Side-chain chemistry at an antibody interface with a Streptomyces MutT family protein

The site posed a problem of mixed chemistry: arginines lay among prolines, leucines and a methionine, so a binder had to accommodate positive charge while covering nonpolar surface. The target was a putative MutT family protein from an unclassified Streptomyces, and the binder was an antibody Fv. All structures and outcomes described here were computed, and none was measured.

Target sequence: MTGEESRYTLPVHVHVLVRSGDRVLLLRRSDQLPGGGRWQLPGGHLEEGESVPAAAARELAEETGLFVQEADLRFVHATHYRTSMGAGRLALFFLAGHCTGSVRNLEPDRCRETGFFAMDDLPSGLLPDTARALAAGGDAFSTAGWDPAPDPAPR

Starting design: VH: EVQLLESGGGLEQPGGSLRLSCVVSGFKLSDFLLNWVRQAPGKGLEWVAIIDGFSGKTYHADSVKGRFTISRDDSKNTLFLQMNNLRAEDTAVYYCTTMDDKLGYGTFDFWGQGTLVTVSS VL: DIVMTQSPLSLPVSPGEPASISCRSTQSLVFNGLNELDWYLQKPGQSPQLLIYLASDRHSGVPDRFSGSGSGTYFTLKISRVEAEDFGVYYCVQNAQLPITFGQGTKLEIK

This is the structural model for those sequences.
């Protein structure tokens, strides 16, 4: 085989909104990880060999012990974002319908606490992609970081 | 417990080569962005290179492009900096450090203790 | 490249006094709607440590006496009451675009 020209690939992240009334479940990242102490939705990477809804259900169960059937996940938003380093990412957000189980912190090495927060009283230190998704209205899709940064000279 | 441990620094002549290593424990480096940042004696900090732990895509500062190569070995959870054609101005303490790729921005959250590279004739 | 300029470069302060350090960039640091400007402290003989990210957010475990402010091209780090453990060199850094660039550093030192 000659060397191959592989297609561009990017990470896909899945995130799950779990509501209790007007509150949303957030997880606080462990201080033992980069970005420690910051709040995020349950979620993680899409892995090889699973569908996107399966990944969302799996991550929710692994992190919290909540079980949701794939049929009870409703897609609510996607963001295609580019980091300041030029790396592209795709984040997919699902609203969980009927869940069974009780919220637990099942990955204490990765999560220091959990909580339900009112949408008008979200914690400080919320991860930006989570904040954008919670604030998203109307449109199912957004982009971020593909526009050039403005660059006025200092005065 | 998170630990970043650099090694491989030492004394070298101009034109020589060194390979720095940074062994990471406490998290998988394939999940993060990894960097080398250097500090010349008595001077400030200078970013050297970054690797995206997921894709393996790399970026290097212009001052080292073509001479230094950042890489990693996921099975050993180890970050590397291959330094070729060394120059006196490469003399510095070299730090490995981490960033989270999920933030849409990056901070240098964890730093190693550094390894000293000295380039002199 | 975005040039980061700190002022002052040396700041003698007695413990208990306030301190203020400024950082100016040659280009806006707004990326994805966020000010990608961070502050680090390097204590003598130690590696740098994160204090403030996104211009104004305190990293976990950083005391309330540290505050960051500013947007666009001008940013300020303030210490309301300097403590003994606060002495060292402070760096601002931008991560809005590659290459990542640091300010020159501000040495906070005992007056």
């Amino acid at each position: 085989m000659t060397g191959e020209e592989s297609r561009y690939t990017l990470p896909v992240h899945v995130h799950v909104l779990v509501r209790s009334g007007d509150r949303v479940l957030l997880l606080r990242r462990s201080d033992q990880l980069p970005g420690g102490g910051r709040w995020q939705l349950p979620g993680g990477h899409l892995e090889e060999g699973e569908s996107v809804p399966a990944a969302a259900a799996r991550e929710l169960a692994e992190e919290t012990g909540l079980f949701v059937q794939e049929a009870d996940l409703r897609f609510v938003h996607a963001t295609h974002y580019r980091t300041s380093m030029g790396a592209g990412r795709l984040a997919l957000f699902f609203l969980a319908g009927h869940c069974t189980g009780s919220v637990r912190n099942l990955e204490p090495d990765r999560c220091r606490e959990t909580g339900f927060f009112a949408m008008d009283d979200l914690p400080s230190g919320l991860l930006p992609d989570t904040a954008r998704a919670l604030a998203a209205g109307g449109d199912a899709f957004s982009t971020a970081g593909w526009d050039p940064a403005p660059d006025p000279a200092p005065r | 417990e998170v630990q970043l441990l650099e090694s491989g620094g030492g004394l070298e002549q101009p034109g020589g080569s060194l390979r720095l290593s940074c062994v990471v424990s406490g998290f998988k480096l394939s999940d993060f962005l990894l960097n080398w940042v250097r500090q010349a004696p008595g001077k400030g900090l200078e970013w050297v290179a970054i690797i995206d732990g997921f894709s393996g895509k790399t970026y290097h500062a212009d001052s080292v492009k073509g001479r230094f190569t950042i890489s990693r070995d996921d099975s050993k959870n180890t970050l590397f900096l291959q330094m070729n054609n060394l120059r006196a101005e490469d003399t510095a303490v070299y730090y490995c450090t981490t960033m989270d790729d999920k933030l849409g921005y990056g901070t240098f959250d964890f730093w190693g203790q550094g390894t000293l590279v000295t380039v002199s004739s | 490249d975005i040039v980061m300029t700190q002022s002052p470069l040396s700041l003698p302060v007695s413990p208990g006094e306030p301190a203020s350090i400024s950082c100016r960039s040659t280009q806006s640091l707004v990326f994805n709607g966020l000010n990608e400007l961070d502050w680090y402290l390097q204590k003598p003989g130690q590696s740098p440590q994160l204090l403030i990210y996104l211009a104004s957010d305190r990293h976990s475990g950083v005391p309330d006496r540290f505050s960051g402010s500013g947007s666009g091209t001008y940013f300020t780090l303030k210490i309301s009451r300097v403590e003994a453990e606060d002495f060292g060199v402070y760096y601002c850094v931008q991560n809005a675009q590659l290459p990542i660039t640091f300010g020159q550093g501000t040495k906070l030192e005992i007056k």

Binder residues are marked HC (heavy chain) or LC (light chain) and numbered sequentially along each chain, without an antibody numbering scheme. Unmarked residues belong to the target. Each mutant was made from, and compared with, the baseline, meaning the best design up to that point.

The first mutant put tyrosine in place of HC Phe32, a CDR-H1 residue resting against Pro34. The change was predicted to help binding, and it became the baseline. Tyrosine kept the proline contact, while HC Val2 lost a backbone hydrogen bond to Gln32. The added hydroxyl may have suited the polar surroundings, but no new contact explained the gain.

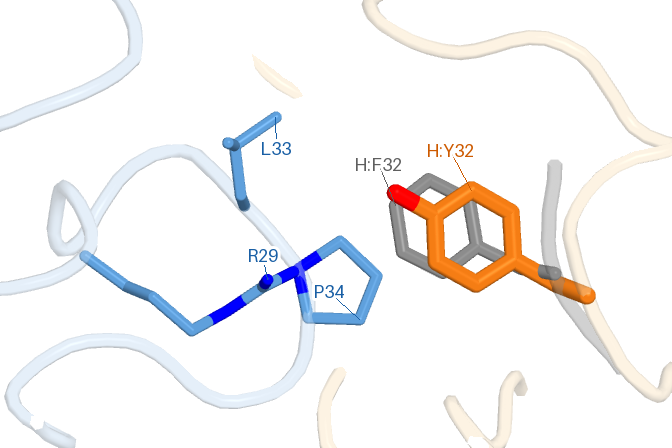
Tyrosine in place of HC Phe32 near Arg29, Leu33 and Pro34, with the old side chain gray, the new one orange and target residues blue. The close-ups each come from a single predicted structure, whose polar contacts are dashed; the text counts only contacts that most of the models share.

Arginine in place of HC Tyr32, which touched Pro34, was combined with serine in place of HC Lys102, a CDR-H3 residue lying against His13 and near the like charge of Arg29. This mutant seemed, in the model, to bind less strongly than the baseline. The arginine found no steady partner, the serine only grazed the target, and the binder shifted, taking HC Phe27 off Pro34. Either swap could have contributed.

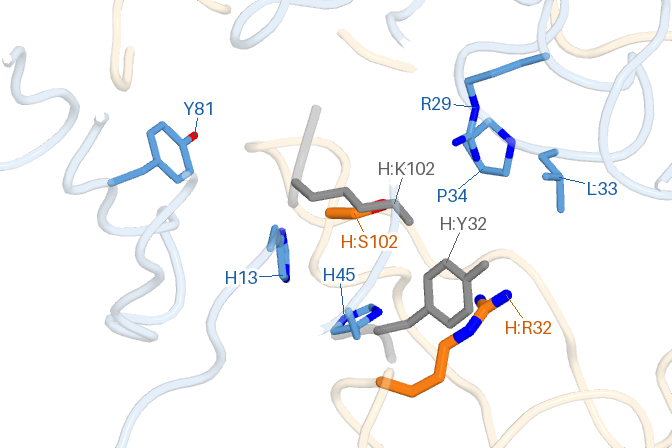
Arginine in place of HC Tyr32 and serine in place of HC Lys102, near His13, Arg29 and Pro34.

Serine in place of HC Lys102, the neighbor of His13 and Arg29, was then tried alone. In this model, it left the binder worse at binding. Its backbone hydrogen-bonded to Tyr81, but the His13 contact disappeared, as did a hydrogen bond from HC Thr107 to Arg38. These losses apparently outweighed any relief from charge repulsion.

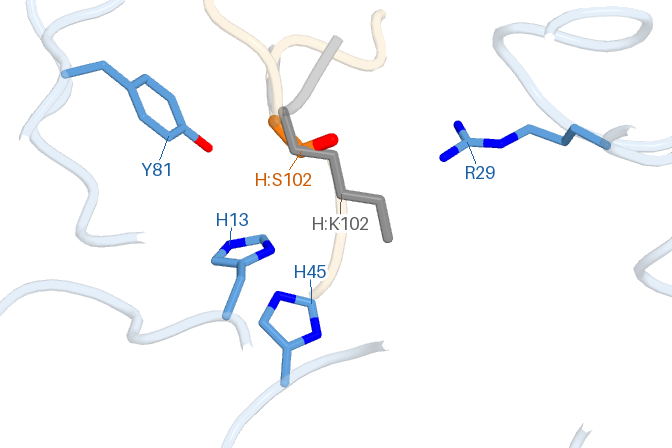
Serine in place of HC Lys102, near His13, Arg29, His45 and Tyr81.

Another mutant carried threonine in place of HC Asp31, which brushed His45, and valine in place of HC Phe54, which covered Leu10 and Pro11 from CDR-H2. Following these swaps, predicted binding was reduced. Threonine made no lasting contact, and valine reached only Pro11. Reduced nonpolar coverage was a plausible cause, though the swaps were not separated.

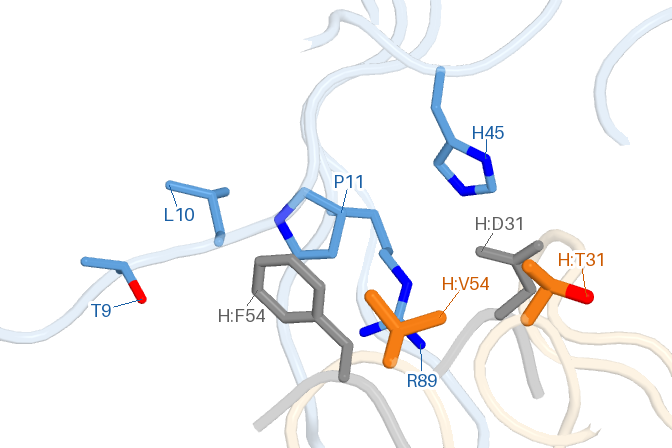
Threonine in place of HC Asp31 and valine in place of HC Phe54, near Leu10, Pro11 and His45.

Next came tyrosine in place of HC Asp100, which formed a salt bridge with Arg29 and touched Pro34 from CDR-H3. The model expected binding to rise, and this mutant became the baseline. Tyrosine hydrogen-bonded to Arg29 and lay against it, Pro34, Gly35 and Leu127. The binder shifted: HC Tyr32 gained a hydrogen bond to Arg29, and HC Asp101 traded its Arg89 salt bridge for hydrogen bonding to Ser84. A broad ring with a polar tip probably fitted this mixed surface better than a small acid.

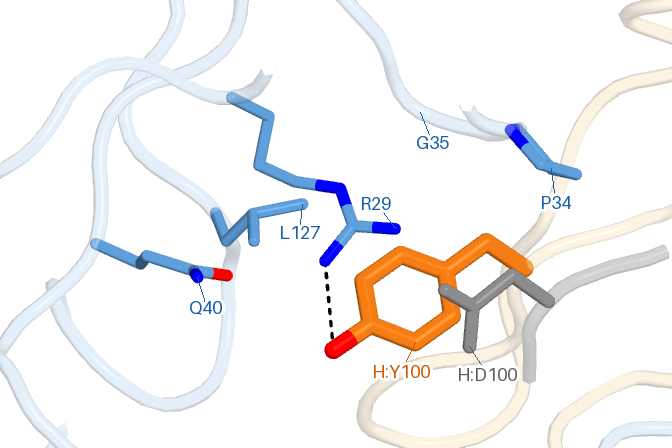
Tyrosine in place of HC Asp100, near Arg29, Pro34, Gly35 and Leu127.

Threonine in place of HC Tyr100 altered that same contact with Arg29, Pro34, Gly35 and Leu127. Against the baseline, it was predicted to give a poorer binder. Threonine retained only Pro34, and HC Asp101 lost its hydrogen bonding to Ser84. A hydroxyl without the ring's reach and area appeared insufficient.

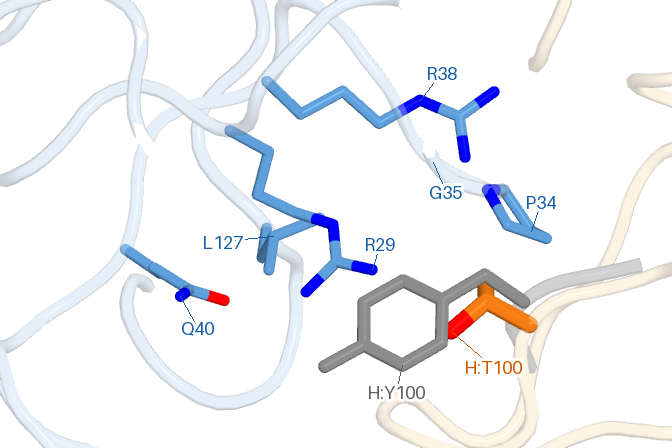
Threonine in place of HC Tyr100, near Arg29, Pro34, Gly35 and Leu127.

Tyrosine in place of HC Leu33 was paired with valine in place of LC Leu98, in CDR-L3; both leucines touched Met85. The pair was predicted to hurt binding. Both replacements still met Met85, and the tyrosine hydrogen-bonded to Thr83. However, HC Gly104 lost its backbone hydrogen bond to Arg82, and HC Thr107 its bond to Arg38, suggesting that repacking around the methionine disturbed CDR-H3.

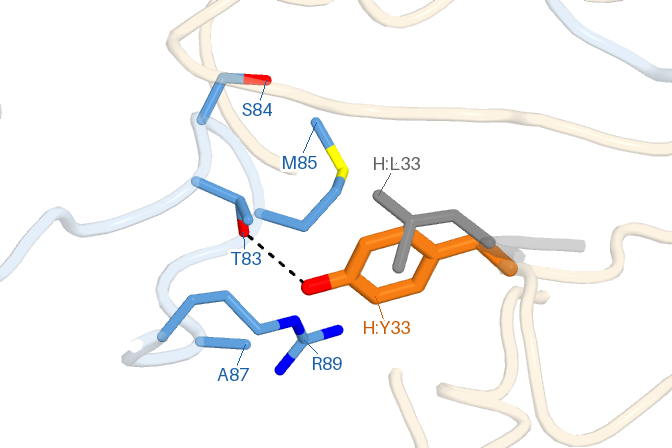
Tyrosine in place of HC Leu33, near Thr83, Ser84 and Met85.

A further mutant had asparagine in place of HC Tyr32, the partner of Arg29 and Pro34, and phenylalanine in place of LC Leu98, beside Met85. Its modelled binding was weaker than the baseline's. Phenylalanine contacted both Ser84 and Met85, whereas asparagine lost Arg29 and scarcely reached Pro34. The missing tyrosine ring was the likelier cause, although the pairing left this uncertain.

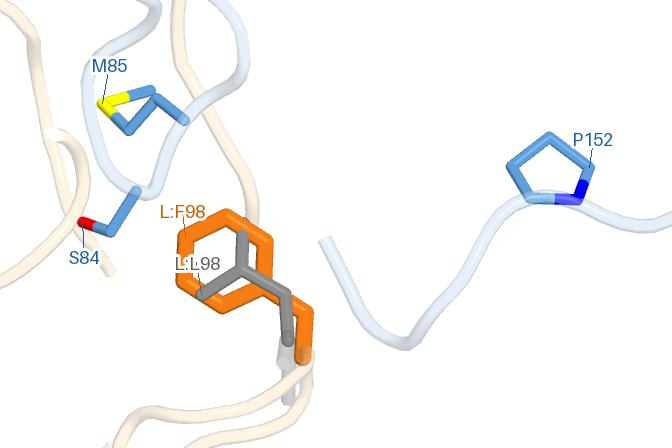
Phenylalanine in place of LC Leu98, near Ser84, Met85 and Pro152.

Glutamate in place of HC Lys57 reversed the charge of a CDR-H2 residue that skimmed Met85. In the model, this left the binder about as good at binding, and the baseline stood. Glutamate packed against Met85 but formed no salt bridge, so charge probably mattered little here.

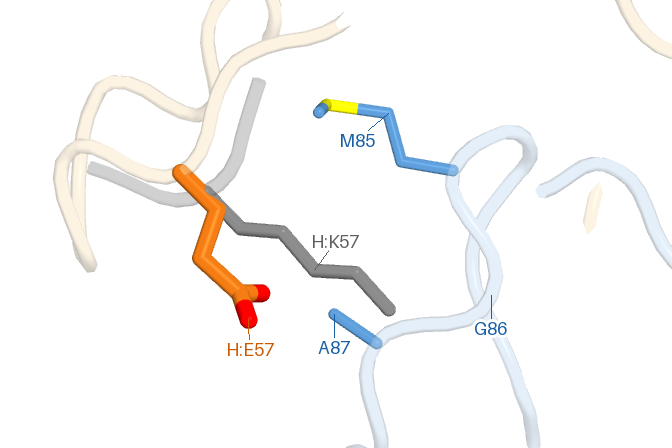
Glutamate in place of HC Lys57, near Met85, Gly86 and Ala87.

Aspartate in place of HC Tyr32 changed only the residue that engaged Arg29 and Pro34. Following this swap, computed binding was reduced. Aspartate made no salt bridge to Arg29 and only grazed Pro34, and the bond between HC Gly104 and Arg82 was lost. As with asparagine and arginine, the proline contact faded, implying that this position needed a ring.

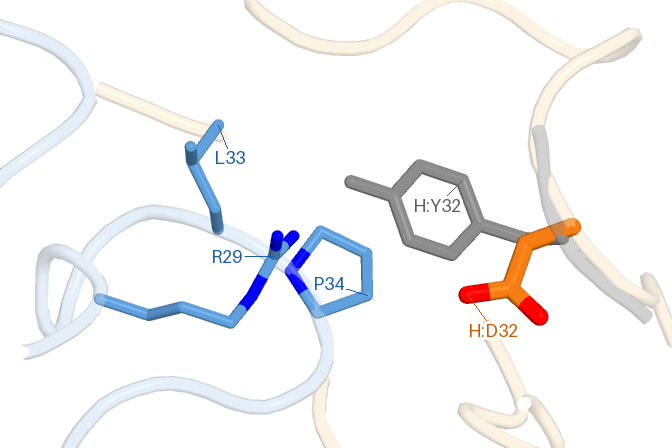
Aspartate in place of HC Tyr32, near Arg29, Leu33 and Pro34.

Serine in place of HC Phe27, which lay against Pro34, was combined with asparagine in place of LC Ser60, which hydrogen-bonded to Asp31 and Arg112 from CDR-L2. The model expected binding to fall sharply. The new serine had no steady contact, and asparagine kept Asp31 but lost Arg112. The binder shifted, breaking the bond between HC Tyr32 and Arg29. Losing another ring at Pro34 may have loosened the interface, but neither swap was tested alone.

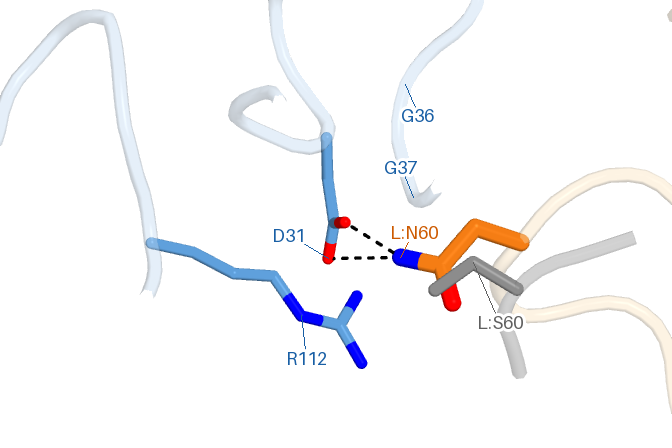
Asparagine in place of LC Ser60, near the target's Asp31, Gly36 and Arg112.

Aspartate in place of HC Tyr59 changed a CDR-H2 residue in glancing contact with Met85, Pro152 and Ala153. Predicted binding was essentially unchanged, and the swap was not kept. Aspartate only brushed Met85, suggesting that the ring had contributed little.

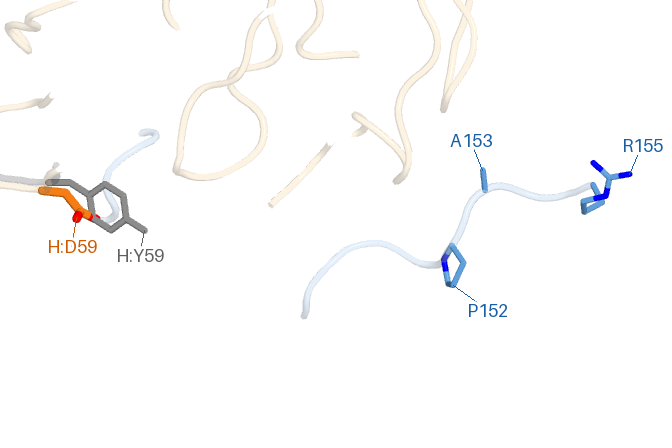
Aspartate in place of HC Tyr59, near Pro152, Ala153 and Arg155.

Phenylalanine in place of HC Tyr59 removed just the hydroxyl from that lightly touching residue. The change was predicted to be roughly neutral, and the baseline stayed. Phenylalanine also merely grazed Met85, consistent with a tolerant position at the rim.

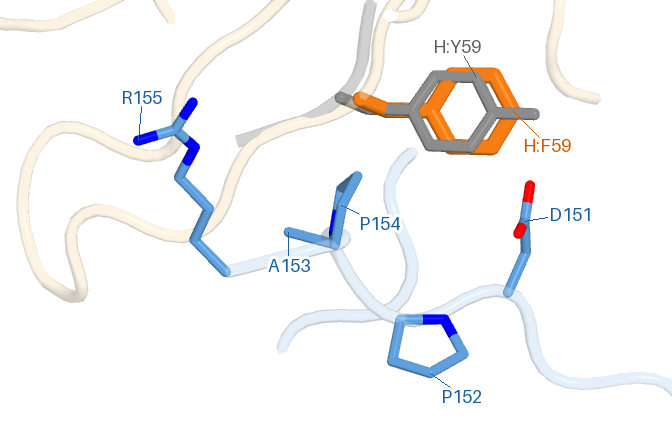
Phenylalanine in place of HC Tyr59, near Pro152, Ala153 and Arg155.

Aspartate in place of HC Gly53, which had no steady contact, was paired with serine in place of HC Lys102, which by now formed a salt bridge with Asp129. This mutant seemed, in the model, to bind more strongly, and it became the baseline. The aspartate formed a salt bridge with Arg89, while the serine packed against Leu127 and Pro128 and hydrogen-bonded to the backbone and side chain of Asp129. HC Asp31 gained a salt bridge to Arg110, and HC Tyr100 lost its hydrogen bond to Arg29. The serine swap had been unfavorable before HC Tyr100 shifted the binder, so either its new setting suited it or the aspartate compensated for it.

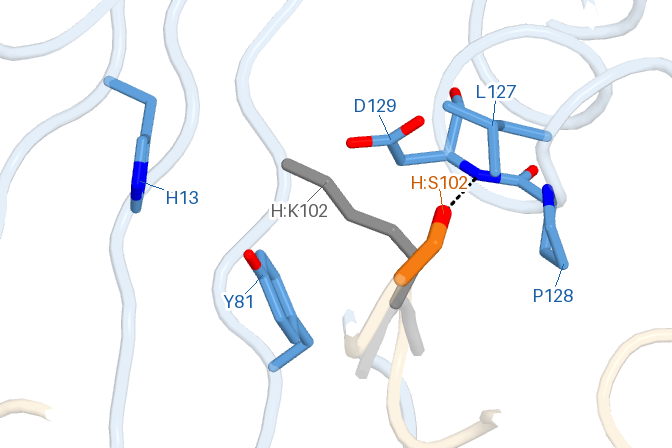
Serine in place of HC Lys102, near Leu127, Pro128 and Asp129.

That mutant was the best design overall. It carried HC Tyr32, HC Asp53, HC Tyr100 and HC Ser102, and was predicted to bind far better than the starting design, through a confidently modelled interface.

Final design: VH: EVQLLESGGGLEQPGGSLRLSCVVSGFKLSDYLLNWVRQAPGKGLEWVAIIDDFSGKTYHADSVKGRFTISRDDSKNTLFLQMNNLRAEDTAVYYCTTMYDSLGYGTFDFWGQGTLVTVSS VL: DIVMTQSPLSLPVSPGEPASISCRSTQSLVFNGLNELDWYLQKPGQSPQLLIYLASDRHSGVPDRFSGSGSGTYFTLKISRVEAEDFGVYYCVQNAQLPITFGQGTKLEIK

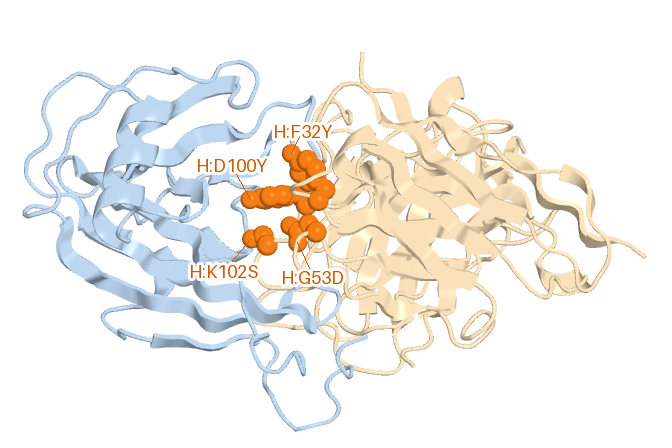
The whole final complex, with the target pale blue, the binder pale orange and side chains that differ from the start as orange spheres.

Taken together, the predictions favored aromatic side chains around Pro34, with tyrosine at HC 32 and HC 100, where it could also reach Arg29, alongside HC Phe27 and HC Phe110. The preferred design set acids against arginines: HC Asp52 and HC Asp53 at Arg89, HC Asp109 at Arg38, and HC Asp31 at Arg110. It also kept nonpolar cover, with HC Phe54 on Leu10 and Pro11, HC Ile50 and LC Leu98 on Met85, and HC Leu103 on Pro128. Several of these contacts were never varied alone, and serine at HC 102 was favored only alongside HC Asp53 and HC Tyr100. HC 57 and HC 59 tolerated change without gain. The predictions argued chiefly against exchanging the rings at Pro34 for small or charged side chains, even an acid near Arg29, and more tentatively against shrinking HC Phe54 or altering the leucines around Met85.